The most distinctive residue of this site was a lysine on a helix of the target. It lay close to greasy side chains, so a binder had to deal with both its charge and its oily surroundings. The target was the bacterial large ribosomal subunit protein uL29, and the binder was a nanobody.

Target sequence: MKADAFRELSDSELSRKKEELKDEIFNLRIQIATHQTTNVARVRKLKKDLARVLTILRERELGIRRR

Starting nanobody: QVQLVESGGGLVQAGASLRLSCAASGSILDSDFFYMGWYRQAPGKQRELVAAISSGSGSTNYADSVKGRFTISRDRAKNMVYLQMNSLKPEDTAVYYCNFDLLADSPDGSSWGQGTQVTVSS

The two are predicted to dock like this:
């Protein structure tokens, strides 16, 4: 349900969400690497969310900028 | 795709220093990377994380056994990731591997190098 919600966010809100997702992915990767979790499915989900956020930000940066 | 080549291993005495290098090709060390790690595996043991660095911000994580002795860093211009290993101990003897995680890669095992042997004699 979050994909459509991402497009409603401002540029500053998307940039904040980007950093939050990167932090969460990094922390999960550390937990997987140190055998504290096996939740690779959550990393996969977060990577998809990050990809959506990056796509929207790039669209706005490359001249599809509105507002 | 990223190809990884480790180098810099060798045989040294306890207390010595080594610098390991990981050369990355293809997609580079930019916003598409969000995790790079050095791992090691000693004979008869499971592979363990030694050090990791995030893309962008450069946040780092170190195994407790290497904190204060090892430093991970990167050179974006040369597509290189380094592991500076100081005050080496016999317990650091292992094959060292670098690992990159790209946005499109598998969450648990994306791109790995062939490994470089580090042997620390007492």
């Amino acid at each position: 349900m979050k994909a459509d919600a991402f497009r409603e966010l401002s540029d500053s809100e998307l940039s904040r969400k980007k950093e939050e997702l990167k932090d969460e992915i990094f922390n999960l990767r550390i937990q997987i690497a140190t055998h504290q979790t096996t939740n690779v499915a959550r990393v996969r989900k977060l990577k998809k969310d990050l990809a959506r956020v990056l796509t929207i930000l790039r669209e706005r940066e490359l001249g599809i900028r509105r507002r | 795709q990223v190809q990884l080549v480790e180098s810099g291993g060798g045989l040294v005495q306890a207390g010595a220093s080594l610098r390991l290098s990981c050369a990355a090709s293809g997609s580079i060390l930019d916003s598409d990377f969000f995790y790079m790690g050095w791992y090691r595996q000693a004979p008869g043991k499971q592979r363990e994380l030694v050090a990791a660095i995030s893309s962008g911000s450069g946040s780092t994580n170190y195994a407790d056994s290497v904190k204060g002795r090892f430093t991970i860093s990167r050179d974006r211009a040369k597509n290189m990731v380094y592991l500076q290993m100081n005050s080496l101990k016999p317990e650091d003897t292992a094959v060292y591997y670098c690992n990159f995680d790209l946005l499109a890669d598998s969450p648990d095992g994306s791109s790995w190098g062939q490994g470089t042997q580090v042997t620390v004699s007492s």

Residues were numbered sequentially along each chain. The lysine was K47. Around it lay the target's I25, L50, A51 and L54, with F26, I30 and A33 further along the surface. R29 and R44 added positive charge, while E19 and D23 formed an acidic patch beside K22. In the starting design, the binder's D101 made salt bridges with R29 and K47, and its L103 packed against K47, L50 and A51.

No binding was measured here: the structures and the outcomes were all computed predictions. Every mutation below was made in the nanobody.

## Trial 1: S54N + S57P

Both positions were in CDR2. S54 packed on the target's F26, while S57 had no steady contact with the target. The double mutant was more likely to bind, by the model, and became the working design. N54 kept its place on F26 and added a side-chain H-bond to the backbone of K22. That extra polar contact probably helped, but P57 still touched nothing, and its share could not be separated.

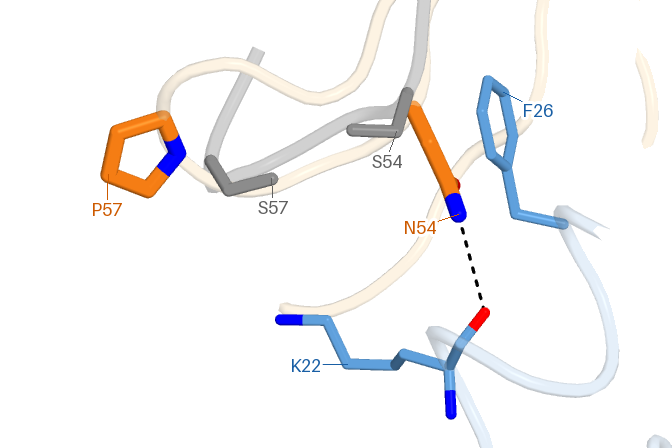
S54N + S57P near the target's K22 and F26, with the old side chains in gray, the new ones in orange and the target in blue. In every panel, a dashed line is a polar contact in that particular model; the discussion ignores those that don't recur across predictions.

## Trial 2: Y35D + N61L

Y35, in CDR1, packed on the target's F26 and R29, and N61, in CDR2, packed on I30. Predicted affinity was far lower with both changed, so the working design stayed. The model gave no trustworthy placement for the variant, leaving its contacts unknown. One likely cause was the loss of Y35's aromatic ring beside F26, since aspartate is small and charged. The part played by L61 was unclear.

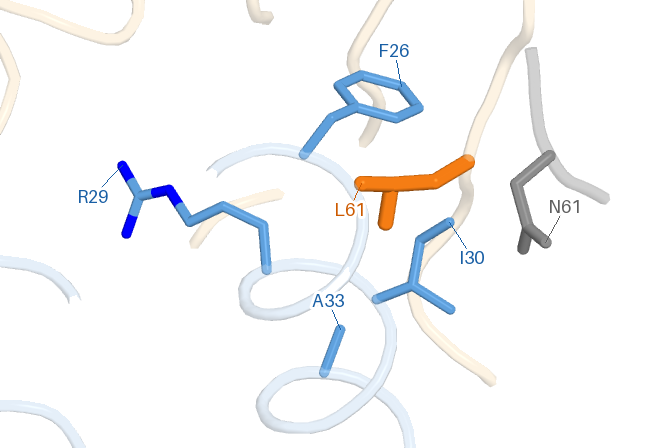
N61L, with the target's F26, R29, I30 and A33.

## Trial 3: I53Y + T60S

These CDR2 residues sat at the margin, each making only slight contact with the target's F26. Even so, the pair was predicted to bind far worse, and the working design was kept. No reliable pose came back, and the slight contacts of the old residues did not explain so large a drop.

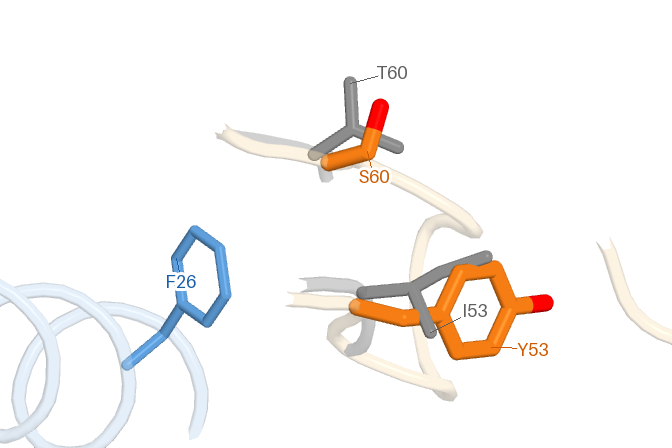
I53Y + T60S beside the target's F26.

## Trial 4: D101Y + L103V

Both mutations fell in CDR3, at the center of the interface. D101 held its salt bridges to the target's R29 and K47, and L103 packed on K47, L50 and A51. By the model, the variant was far less likely to bind, and it was not carried forward. Its pose was too uncertain to read. Tyrosine has no negative charge to offer R29 and K47, which may have been the main loss; valine is also smaller than leucine.

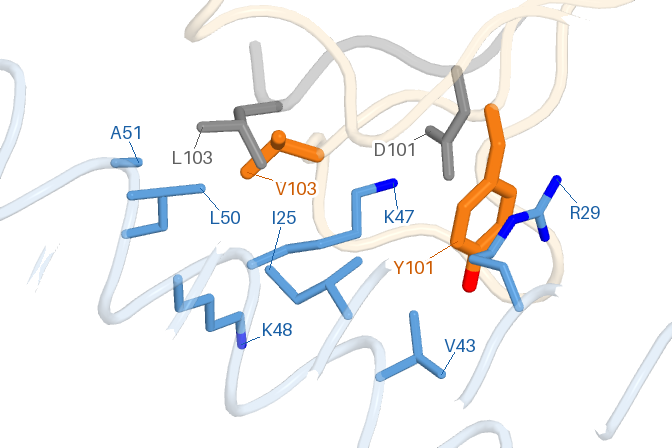
D101Y + L103V laid onto the earlier design's pose, with the target's I25, R29, V43, K47, K48, L50 and A51.

## Trial 5: N54S + L103F

The first mutation restored the original serine in place of N54, which bonded to the K22 backbone and packed on F26. The second put a larger aromatic ring where L103 packed on the target's K47, L50 and A51. The variant ranked far worse, and the working design was unchanged. With no dependable pose, the cause stayed open; phenylalanine may have been too bulky for the space leucine filled.

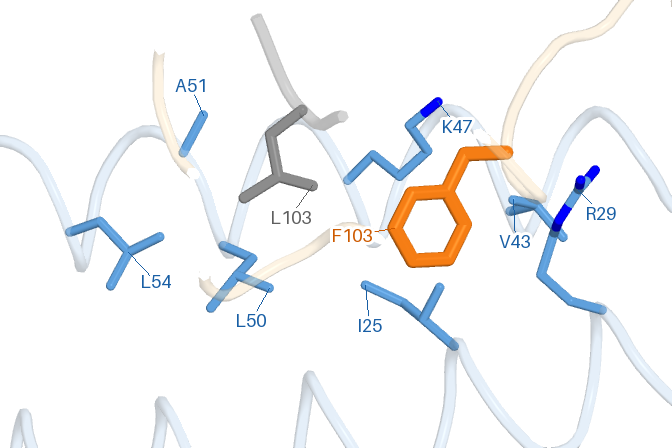
L103F laid onto the earlier design's pose, with the target's I25, R29, V43, K47, L50, A51 and L54.

## Trial 6: D32F + D101R

D32, in CDR1, made a backbone H-bond to the target's K22 and packed on L54. D101 again supplied the salt bridges to R29 and K47. Predicted affinity decreased greatly, and the working design stood. The new contacts could not be placed with confidence. Arginine at 101 would have brought positive charge toward two positive target residues, a plausible source of repulsion, though D32F may have contributed.

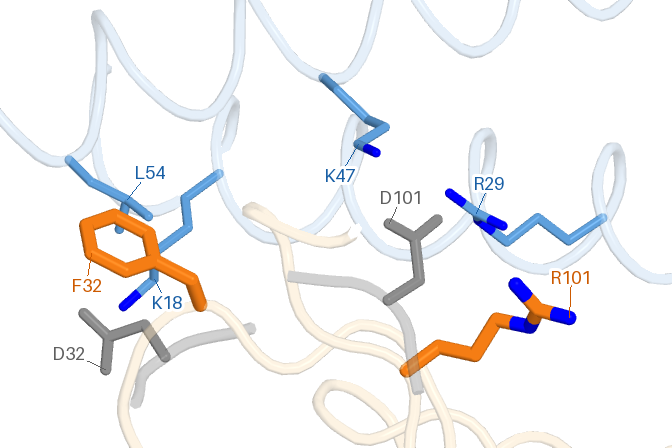
D101R + D32F near the target's K18, R29, K47 and L54.

## Trial 7: L103Y + P107D

L103 packed on the target's K47, L50 and A51, while P107, also in CDR3, made slight contact with R44. The pair was predicted to bind worse, and the working design remained. Y103 now packed on L50 and L54 but lost K47 and A51. D107 had only slight contact with R44 and K47. Contacts from F33 to L50 and from Y39 to A33 also disappeared. The larger, more polar tyrosine probably fitted less well than leucine, but P107D could not be ruled out as a cause.

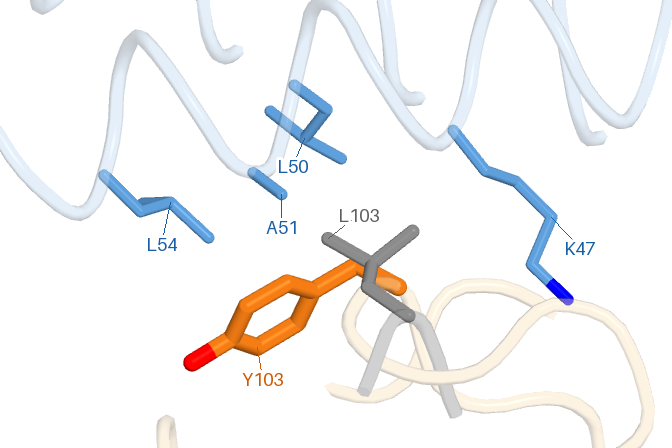
L103Y with the target's K47, L50, A51 and L54.

## Trial 8: S55Q + L103W

S55, in CDR2, made slight contact with the target's K22; L103 held its usual place on K47, L50 and A51. With glutamine and tryptophan there instead, the design ranked far worse and was set aside. The model could not position it reliably. Tryptophan's size may have been the problem at 103, although the effect of S55Q was not isolated.

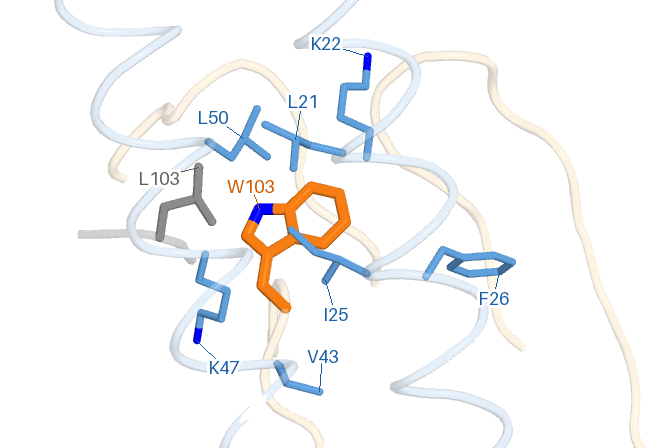
L103W laid onto the earlier design's pose, with the target's L21, K22, I25, F26, V43, K47 and L50.

## Trial 9: N54H + L102I

N54 bonded to the backbone of the target's K22 and packed on F26. L102, in CDR3, touched K47 only slightly. The variant was far less likely to bind, by the model, so the working design did not change. Its pose was not trustworthy. Histidine is bulkier than asparagine and may not have kept the same polar contact, but nothing separated its effect from that of L102I.

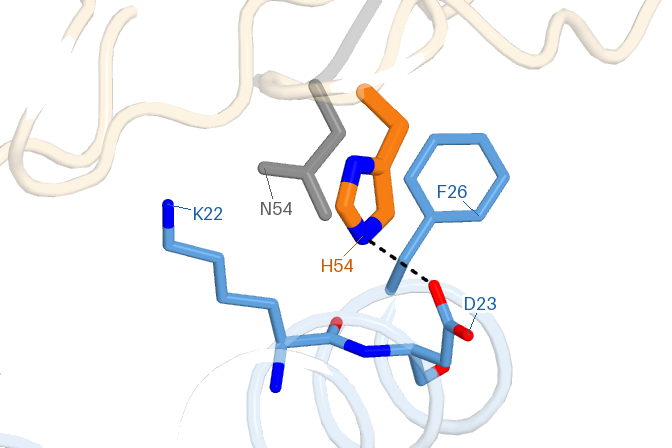
N54H near the target's K22, D23 and F26.

## Trial 10: L103R + G109L

Here a charged side chain replaced L103 on the target's K47, L50 and A51, and leucine replaced G109, which made slight contact with K47. Predicted affinity was lower, and the working design was retained. R103 kept only a slight contact with K47, and L109 had no steady contact. Y39 lost A33, and N99 lost an H-bond to R29. Placing arginine beside K47 probably cost favorable packing and set like charges together.

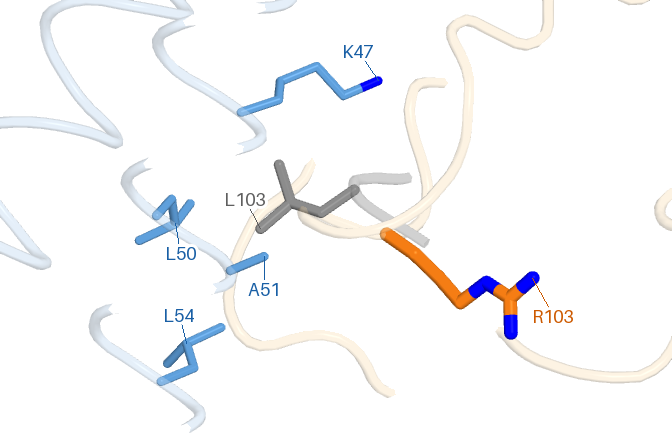
L103R with the target's K47, L50, A51 and L54.

## Trial 11: N54S + D101E

N54 again gave way to serine, which would remove its side-chain H-bond to the K22 backbone. At 101, one acid replaced another where D101 packed on the target's R29 and bridged R29 and K47. The variant ranked better and became the working design. S54 still packed on F26, and E101 kept both salt bridges. D105 gained a backbone H-bond to K47, and P107 gained packing on V43. Keeping the negative charge probably mattered, but the contacts did not show which mutation brought the gain.

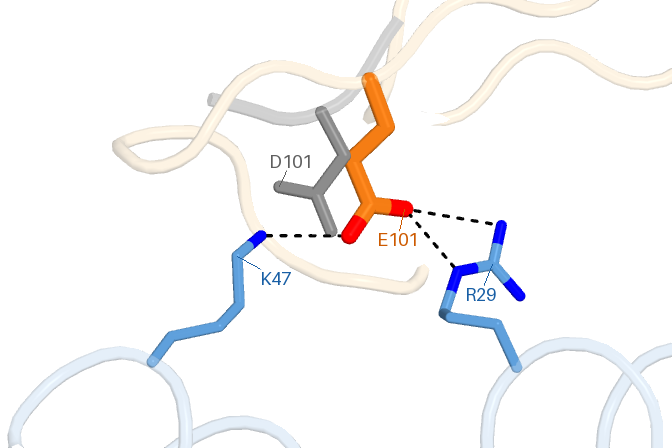
D101E with the target's R29 and K47.

## Trial 12: S54R + N61M

S54 packed on the target's F26, and N61 packed on F26 and I30. Exchanging both left the predicted affinity about level, so the working design was kept. R54 formed salt bridges with E19 and D23 but also sat close to the like-charged K22; M61 packed on F26, N27 and I30. The whole pose shifted, and contacts from D32 to L54, Y35 to R29 and Y39 to A33 were lost. These losses may have offset the new charge pairs.

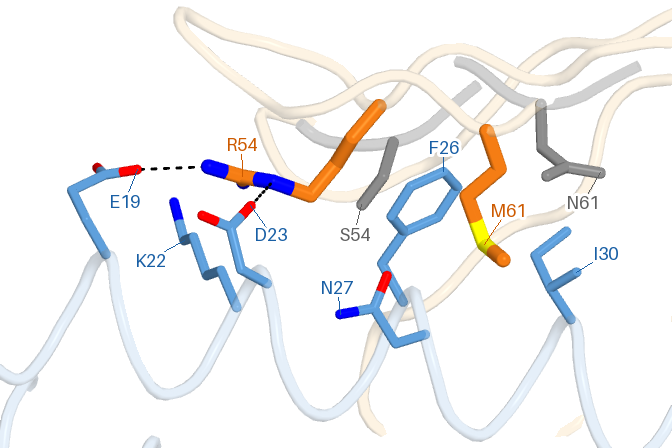
S54R + N61M with the target's E19, K22, D23, F26, N27 and I30.

## Trial 13: D32W + L103Y

D32 made a backbone H-bond to the target's K22, packed on L54 and formed a salt bridge with R58. L103 packed on K47, L50 and A51 and made a backbone H-bond to K47. The pair was predicted to bind far worse, and the working design held. No confident placement emerged. Tryptophan could not replace D32's charge near R58, one possible reason alongside the change at 103.

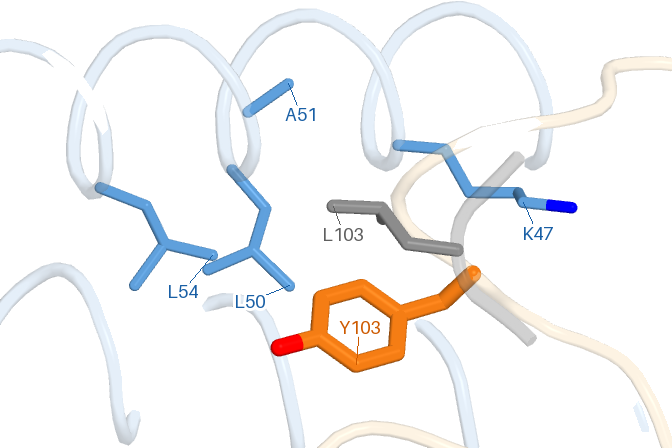
L103Y with the target's K47, L50, A51 and L54.

## Trial 14: I53M + P107G

I53 made slight contact with the target's F26, while P107 packed on V40, V43 and R44. By the model, the variant was less likely to bind, and the working design stayed. M53 still touched F26 slightly. G107 made a backbone H-bond to K47 but lost the proline's packing. D32 lost its contacts with K22 and L54, while F33 moved from I25 toward K18, K22 and L54. Glycine's lack of a side chain was a likely cost.

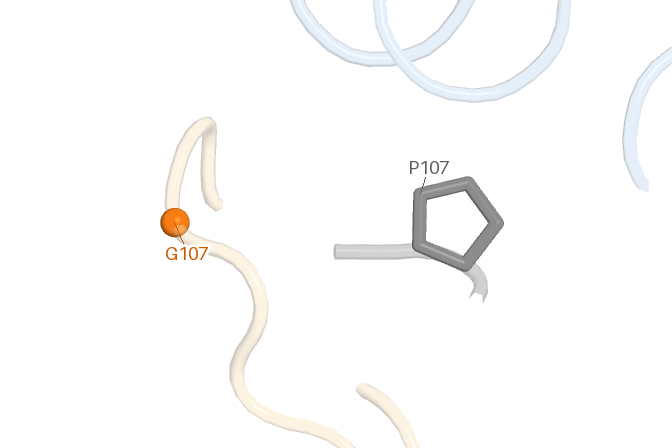
P107G, with the old binder laid onto the new pose and no target residue close enough to be drawn.

## Trial 15: Y35F + S59R

Y35 packed on the target's F26 and R29; S59, in CDR2, packed on F26. With both mutations, predicted affinity was higher, and this variant became the working design. F35 kept those contacts and added I30. R59 made salt bridges with E19 and D23 and a side-chain H-bond to the E19 backbone, though it also lay near K22. A52 lost its packing on F26. The new charge pairs probably helped, but Y35F may have shared in the gain.

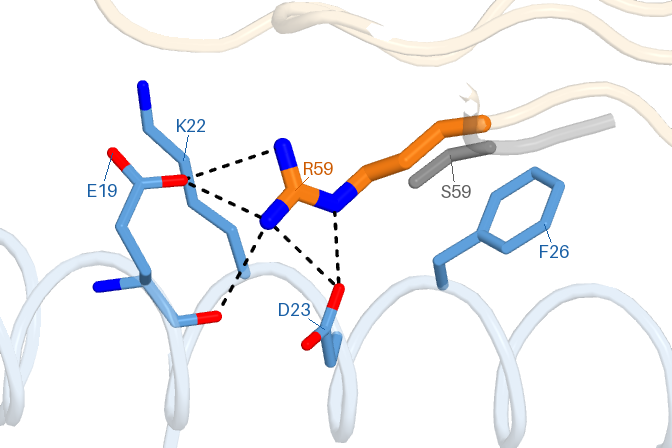
S59R near the target's E19, K22, D23 and F26.

## Trial 16: F33S + L103I

F33, in CDR1, packed on the target's I25 and L50. L103 packed on K47, L50 and A51, with a backbone H-bond to K47. The variant ranked far worse, leaving the working design in place. S33 made only slight contact with L54, and I103 lost A51 and its backbone H-bond. L102 also lost its H-bond to K47. Losing F33's large nonpolar ring was a likely cost, but not the only change.

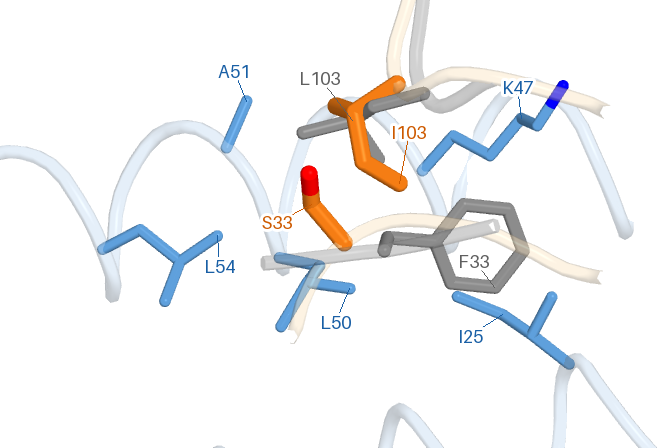
L103I + F33S with the target's I25, K47, L50, A51 and L54.

## Trial 17: F33Y + T60L

This pair kept an aromatic ring at 33, where F33 packed on the target's I25 and L50, and enlarged T60, which touched F26 slightly. Predicted affinity barely moved, and the working design was retained. Y33 kept both contacts and added K47; L60 still touched F26 only slightly. The preserved aromatic packing may explain the near-equal result.

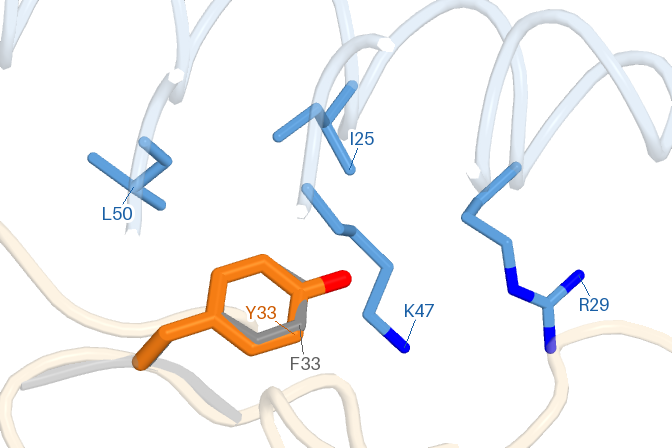
F33Y with the target's I25, R29, K47 and L50.

## Trial 18: R59N + L102N

R59 held the salt bridges to the target's E19 and D23, while L102 made a backbone H-bond to K47. Changing both made the design far less likely to bind, by the model, and the working design stayed. N59 made only slight contact with F26, and N102 touched K47 slightly. E101 also lost its packing on R29. Asparagine carries no positive charge for the acidic patch, a probable part of the loss.

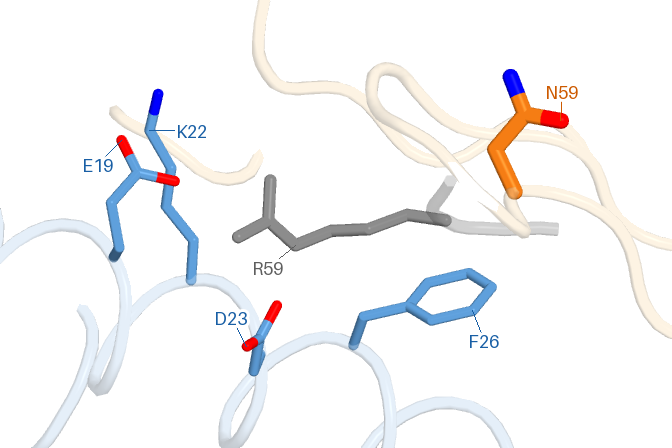
R59N near the target's E19, K22, D23 and F26.

## Trial 19: R59H + N61Y

R59 again faced the target's E19 and D23, and N61 packed on I30. The variant ranked about the same, so the working design was not replaced. H59 packed on K22, D23 and F26 and made an H-bond to D23, while Y61 still packed on I30. The polar link to D23 may have partly made up for the lost salt bridges.

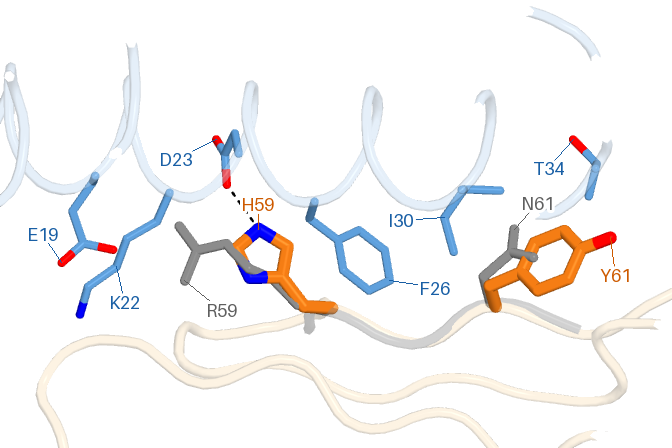
R59H + N61Y with the target's E19, K22, D23, F26, I30 and T34.

The design from trial 15 was therefore the overall best, and it was predicted to bind far better than the start. Confidence in its modelled interface was moderate.

Final nanobody: QVQLVESGGGLVQAGASLRLSCAASGSILDSDFFFMGWYRQAPGKQRELVAAISSGPGRTNYADSVKGRFTISRDRAKNMVYLQMNSLKPEDTAVYYCNFELLADSPDGSSWGQGTQVTVSS

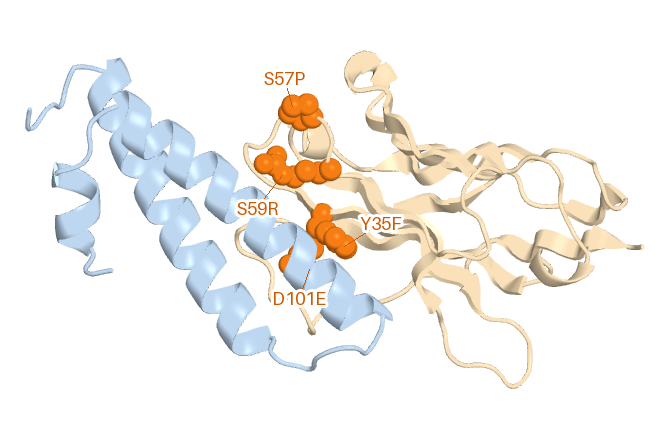
The whole final complex, with the target in pale blue, the binder in pale orange and the side chains that differ from the start as orange spheres.

## What this target wants from a binder

The predictions favored an acid at 101, facing R29 and K47. Aspartate and glutamate both kept the salt bridges, while the variants with tyrosine or arginine there ranked far worse. They also favored leucine at 103, against K47, L50 and A51: every variant that replaced it ranked lower, though always with a second mutation.

An aromatic side chain suited 33, near I25 and L50, and 35, near F26 and R29. At 59, arginine could pair with E19 and D23; histidine held level, while asparagine accompanied a large drop. P107 offered useful packing on V40, V43 and R44, and both variants that lost it ranked worse.

Position 54 accepted serine or asparagine, and 61 seemed tolerant of methionine or tyrosine. The predictions advised against bulky aromatics at 32, positive charge near R29 and K47, and assuming that marginal positions such as 53 are free to change. Since every trial paired two mutations, these preferences remain inferences, not isolated effects.